An arginine on a helix of the target, a CoA-binding domain-containing protein from Chloroflexota, lay at the heart of this site. Two loops of a 115-residue nanobody met at that arginine, while the third rested on the tyrosine beside it.

Target sequence: MNPDQNYSIIIDKIFGSTNAIAIVGLSDDPTRPSYRIGSYLIDNGYKVIPVNPKINFVLGQKSYPDLLKIPDQIDMVNIFRRSELVKPIVEEAIKIGVKSIWMQDGIEDSNAAKIATEAGIMVIMDDCIYRQHKLKSVKPN

Starting nanobody sequence: QLQLVESGGGLVQAGGSMRLSCAASRNIKHLETGWHRQAPGKQRELVAKIISRFTLYADSVKGRFTISRDNTKNTVYLQMNSLKVEDTAVYYCAAENVLEGLEYWGQGTQVTVSS

All structures here were predicted, and all outcomes were computed from their interfaces rather than measured. Numbering runs sequentially along each chain and follows no antibody scheme.

At the start, that arginine, Arg131, made a backbone hydrogen bond with His30 of the binder's CDR1 and lay against Ile51 of CDR2. In CDR3, Val98 and Leu99 covered target Tyr130. Salt bridges joined binder Lys29 to target Asp126 and binder Glu100 to target Arg36. Each mutant was made from, and compared with, the best design so far, called the reference.

## Mutant 1: F54I/L56I

The F54I/L56I mutant was predicted to bind far more strongly than the starting design. In CDR2, Phe54 had spread across target Asp4, Tyr7, Ser8 and Leu135, whereas the smaller isoleucine kept only the last two. Ile56 grazed target Leu135, where leucine had made no lasting contact. Elsewhere, binder Glu32 settled against target Arg131 and binder Leu99 gained a backbone hydrogen bond to target Arg36, although binder Ser52 lost its bond to target Gln132. The nanobody may have seated better as a whole, but neither mutation was tested alone. Both were carried forward.

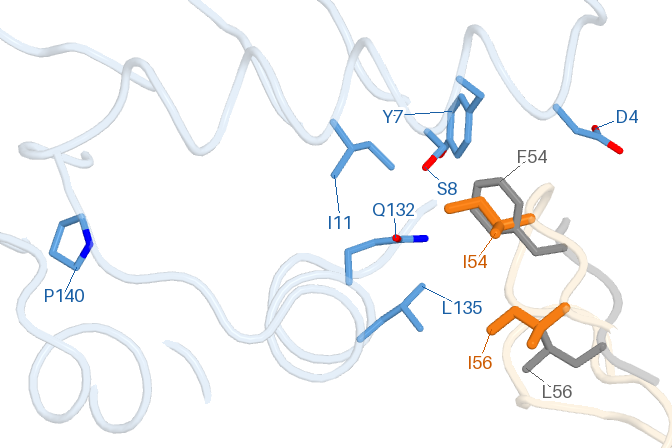
F54I/L56I is shown near target Asp4, Tyr7, Ser8 and Leu135, with old side chains gray, new ones orange and target residues blue. Only one of the repeated predictions is pictured each time, with dashes for its possible hydrogen bonds; a bond that most other predictions lack is treated as absent in the text.

## Mutant 2: R53Y/E100Y

By the model's reckoning, R53Y/E100Y was a weaker binder than the reference. Arg53 of CDR2 had leaned only on target Tyr7, and tyrosine added Asp4, Ser8 and a hydrogen bond to Gln132. In CDR3, Tyr100 exchanged the salt bridge to target Arg36 for packing against Pro33 and Arg36 and a bond to the Thr31 backbone. Binder Ser52 also switched from target Asp127 to Gln132. The lost pairings with charged residues may have outweighed the added contact.

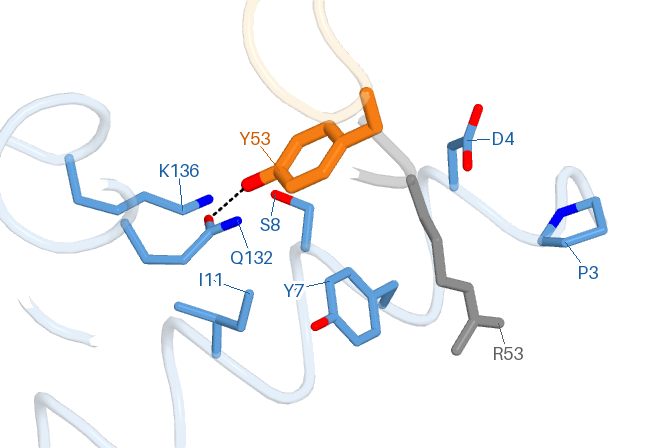
R53Y is shown with target Asp4, Tyr7, Ser8 and Gln132.

## Mutant 3: E32L/S52G

The E32L/S52G version of the nanobody was computed to be a much weaker binder than the reference. Glu32 of CDR1 had rested on target Arg131, and Ser52 of CDR2 had hydrogen-bonded to target Asp127. The mutant could not be placed reliably, so its contacts were unknown. Leucine removed a negative charge near the arginine and glycine removed a bonding hydroxyl, and either could have mattered.

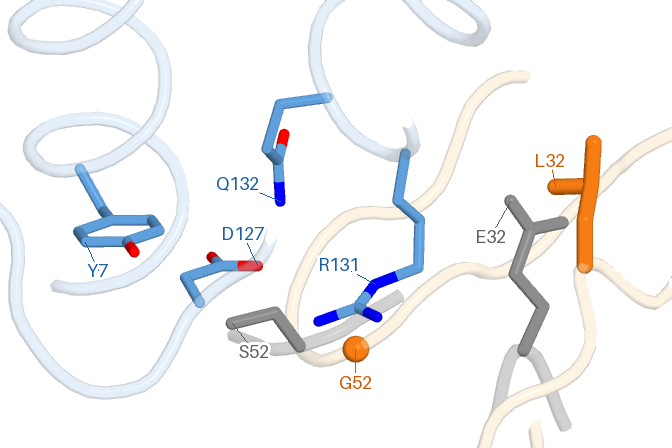
E32L/S52G is shown with target Asp127, Arg131 and Gln132.

## Mutant 4: E32W

With E32W, interaction with the target was expected to be strongly disfavored. No dependable arrangement of the complex emerged. Tryptophan can stack on arginine, but the space that glutamate had occupied beside target Arg131 was perhaps too confined for an indole ring.

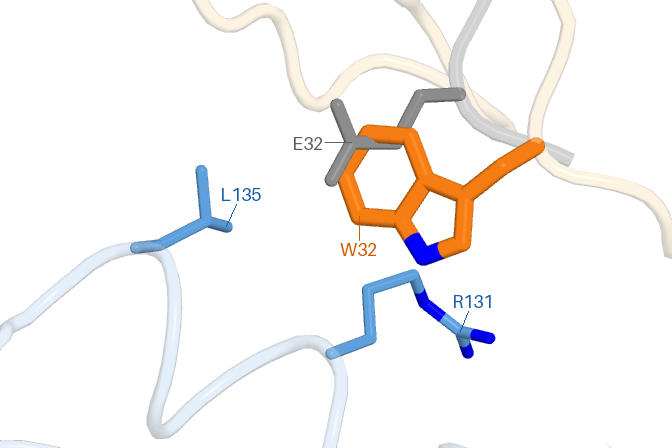
E32W is shown beside target Arg131 and Leu135.

## Mutant 5: I56W

The I56W mutant probably bound far less strongly, according to the prediction. Ile56 of CDR2 had only brushed target Leu135, yet tryptophan left the binding geometry unresolved. Losing so light a contact did not explain the result, though the large ring may have disturbed the loop or its approach to the target.

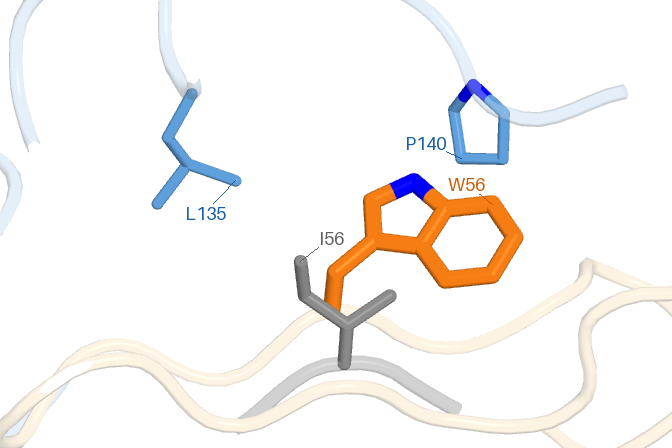
I56W is shown with target Leu135 and Pro140.

## Mutant 6: L99Y

The model rated L99Y a much weaker binder than the reference. Leu99 of CDR3 had nestled among target Pro33, Arg36, Ile37 and Tyr130, with a backbone hydrogen bond to Arg36. The tyrosine mutant had no trustworthy placement. This largely nonpolar patch plausibly suited leucine better than a longer, rigid side chain with a polar tip.

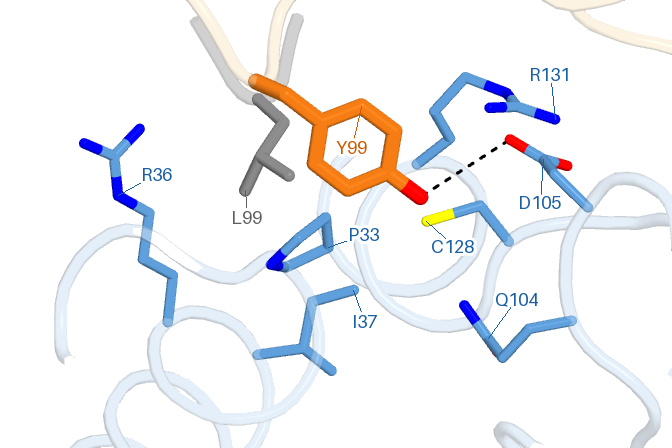
L99Y is shown with target Pro33, Arg36 and Ile37.

## Mutant 7: S52W

The S52W nanobody was predicted to be a far weaker binder than the reference. The mutation removed the hydroxyl that had bonded to target Asp127 and put the largest side chain in its place. Both the lost bond and crowding were plausible causes, but the modeled complex was too uncertain to separate them.

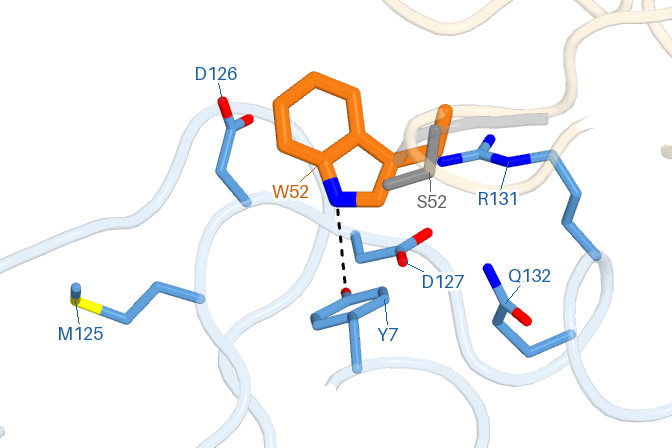
S52W is shown with target Asp127, Arg131 and Gln132.

## Mutant 8: E32T/I56L

With E32T/I56L, the computed interaction was favored over that of the reference. Thr32 only skimmed target Arg131, against which glutamate had packed, and the restored Leu56 touched target Leu135 as lightly as isoleucine had. The gains lay elsewhere: binder Ser52 added hydrogen bonds to target Arg131 and Gln132, and binder Val98 reached Arg131. A shorter residue at position 32 may have freed the arginine for these partners, although the mutations were not separated. This mutant became the reference.

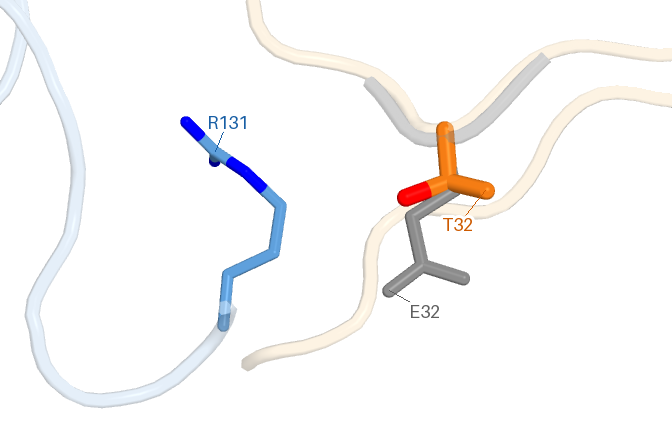
E32T is shown beside target Arg131.

## Mutant 9: T32E/I54Y

The T32E/I54Y mutant was expected to bind much less strongly. In the current reference, Ile54 lay against target Tyr7 and Ser8. Tyrosine kept both, reached Leu135 and hydrogen-bonded to Gln132. Glu32, like threonine, scarcely met target Arg131. However, binder Ser52 lost its bond to that arginine, and binder Leu99 lost its backbone bond to target Arg36, which suggested that local gains had come at the expense of the overall fit.

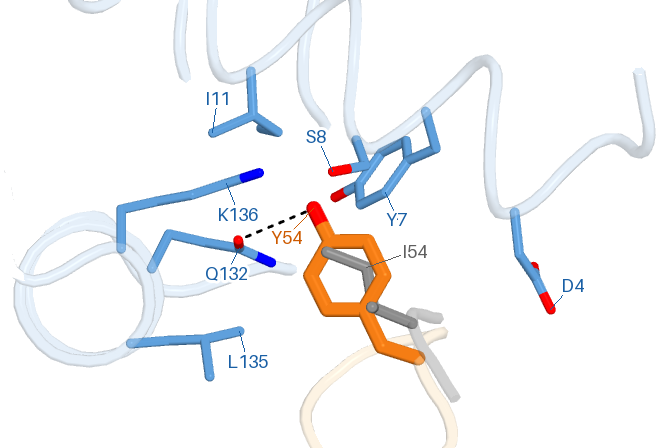
I54Y is shown with target Tyr7, Ser8, Gln132 and Leu135.

## Mutant 10: L56P

By the model's estimate, L56P was a weaker binder than the reference. Proline gave up leucine's glancing contact with target Leu135, and binder Ser52 lost its bonds to target Arg131 and Gln132. Because proline restricts the backbone and lacks an amide hydrogen, it may have shifted CDR2 enough to misalign the serine.

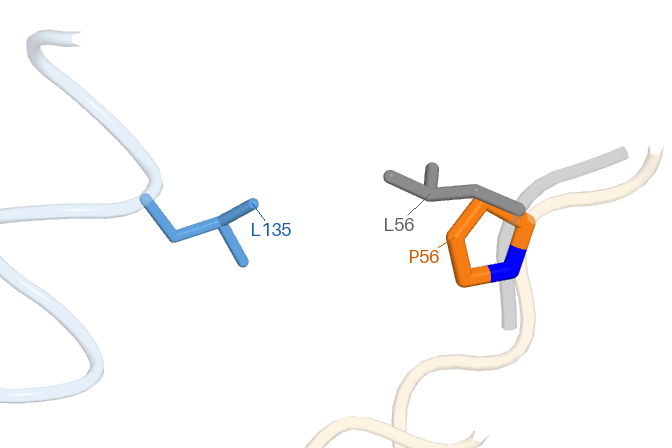
L56P is shown near target Leu135.

## Mutant 11: V98W

The V98W version was modeled as a far weaker binder than the reference. Val98 of CDR3 had fitted against target Tyr130, Arg131 and Lys134. Tryptophan retained these, extended to Leu135 and added a backbone hydrogen bond to Tyr130. The contacts did not account for the decline, although accommodating the ring might have strained the fit.

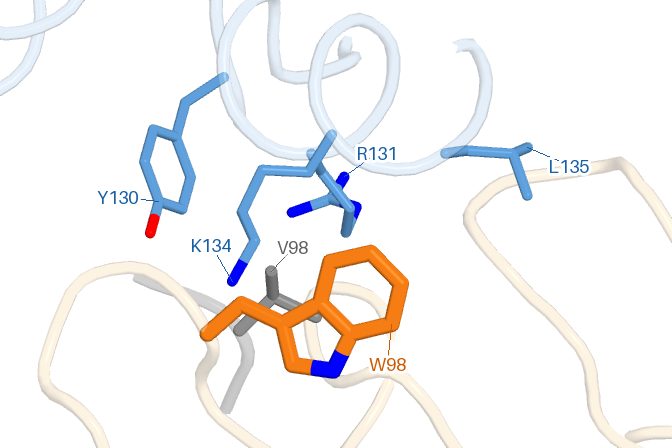
V98W is shown with target Tyr130, Arg131, Lys134 and Leu135.

## Mutant 12: I54L/V98L

With I54L/V98L, binding was predicted to be heavily disfavored. Leu54 kept target Ser8 but traded Tyr7 for Asp4, while Leu98 kept target Tyr130 and Arg131 but lost Lys134. Both mutations preserved hydrophobicity and removed a branch at the beta carbon, so shape seemed to matter at one or both positions.

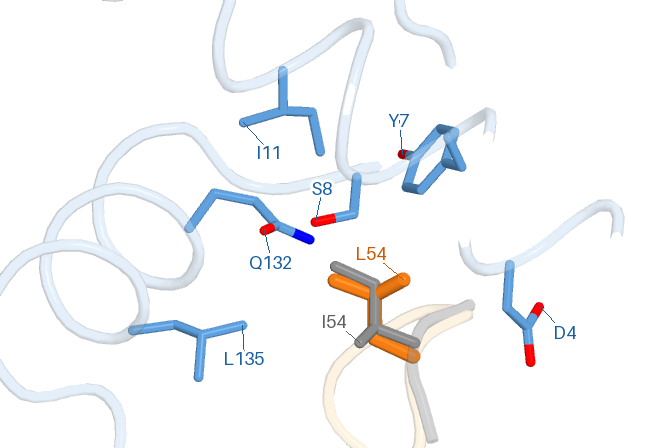
I54L is shown with target Asp4, Tyr7 and Ser8.

## Mutant 13: I51V

The I51V mutant probably bound more strongly, as computed. This CDR2 residue lay against target Arg131 and Leu135 both before and after, so the contacts offered no explanation. Valine, one carbon smaller and still beta-branched, may simply have fitted more comfortably. The mutation was carried into the reference.

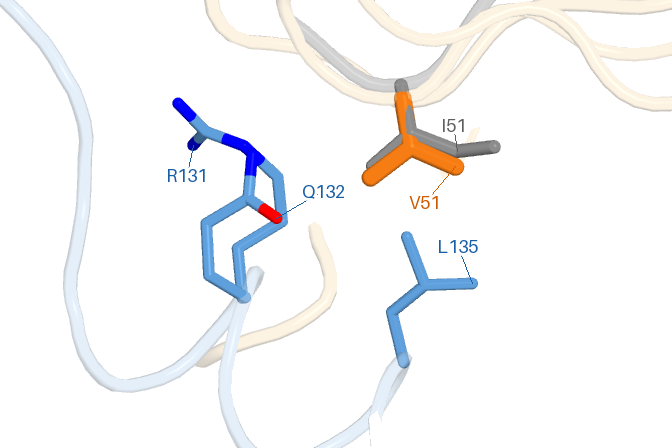
I51V is shown with target Arg131, Gln132 and Leu135.

## Mutant 14: H30E/S52K

The model judged H30E/S52K a much weaker binder than the reference. His30 of CDR1 had lain against target Asp105 and Asp126, hydrogen-bonding to the latter, while binder Ser52 had bonded to target Asp127, Arg131 and Gln132. No reliable complex was obtained for the mutant. Glutamate may have been repelled by the aspartates, and lysine may have been too long for the serine's niche.

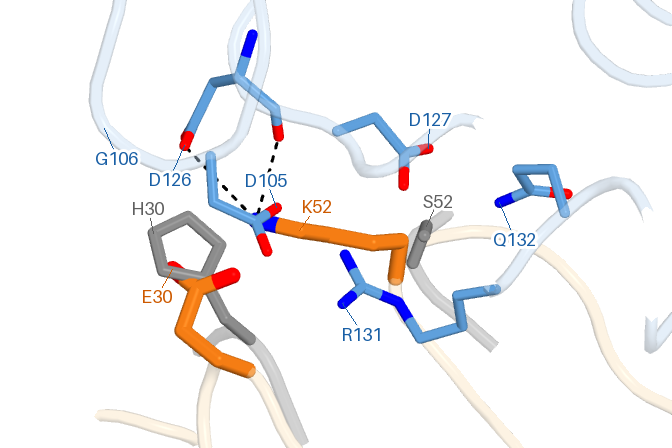
H30E/S52K is shown with target Asp105, Asp126, Asp127, Arg131 and Gln132.

## Mutant 15: L99G

The L99G nanobody was predicted to be a far weaker binder than the reference. Glycine lost target Pro33 and Ile37 and kept only faint contact with Arg36 and Tyr130. The neighboring binder Glu100 also lost its salt bridge to Arg36. Together with L99Y, this suggested that leucine was well sized to fill the patch and steady CDR3.

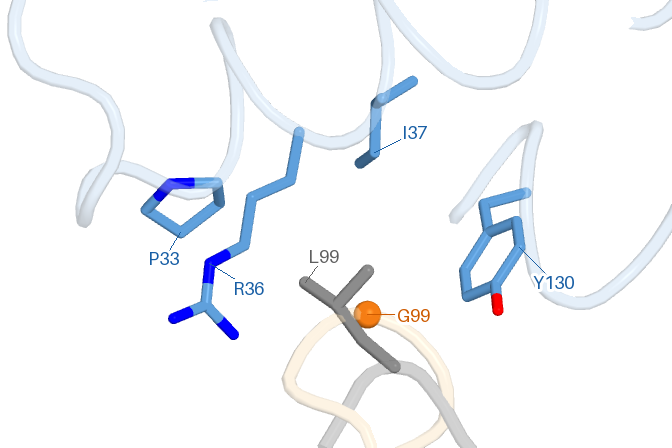
L99G is shown with target Pro33, Arg36, Ile37 and Tyr130.

## The preferred design and its site

The best design was mutant 13, which differed from the start by E32T/I51V/F54I and was predicted to bind far more strongly.

Final sequence: QLQLVESGGGLVQAGGSMRLSCAASRNIKHLTTGWHRQAPGKQRELVAKIVSRITLYADSVKGRFTISRDNTKNTVYLQMNSLKVEDTAVYYCAAENVLEGLEYWGQGTQVTVSS

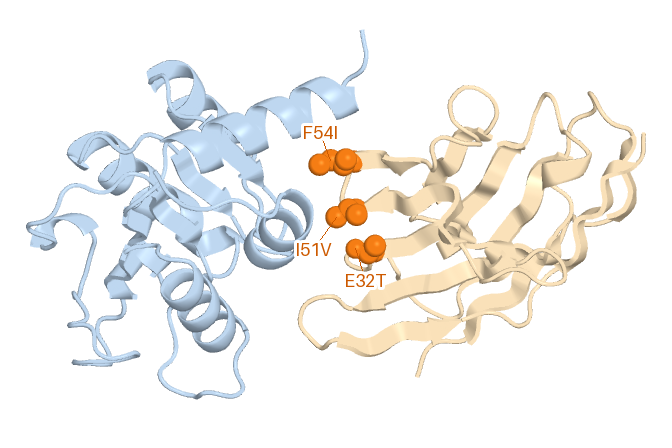
The final complex is shown with the target pale blue, the binder pale orange and the side chains changed from the start as orange spheres.

The predictions favored compact side chains around target Arg131: valine at binder positions 51 and 98, and serine at 52 to bond with target Asp127, Arg131 and Gln132. The preferred design also held Thr32 and Ile54, although each arrived with a second mutation, and position 56 accepted leucine or isoleucine. On one flank, binder Lys29 and His30 complemented target Asp126. On the other, binder Leu99 filled the patch formed by target Pro33, Ile37 and Tyr130, while binder Glu100 paired with target Arg36.

The predictions disfavored tryptophan at binder positions 32, 52, 56 and 98, proline at 56, and tyrosine or glycine at 99. Added aromatic contact never improved predicted binding, and the site appeared to prefer modest, well-shaped side chains that left its hydrogen bonds and salt bridges intact.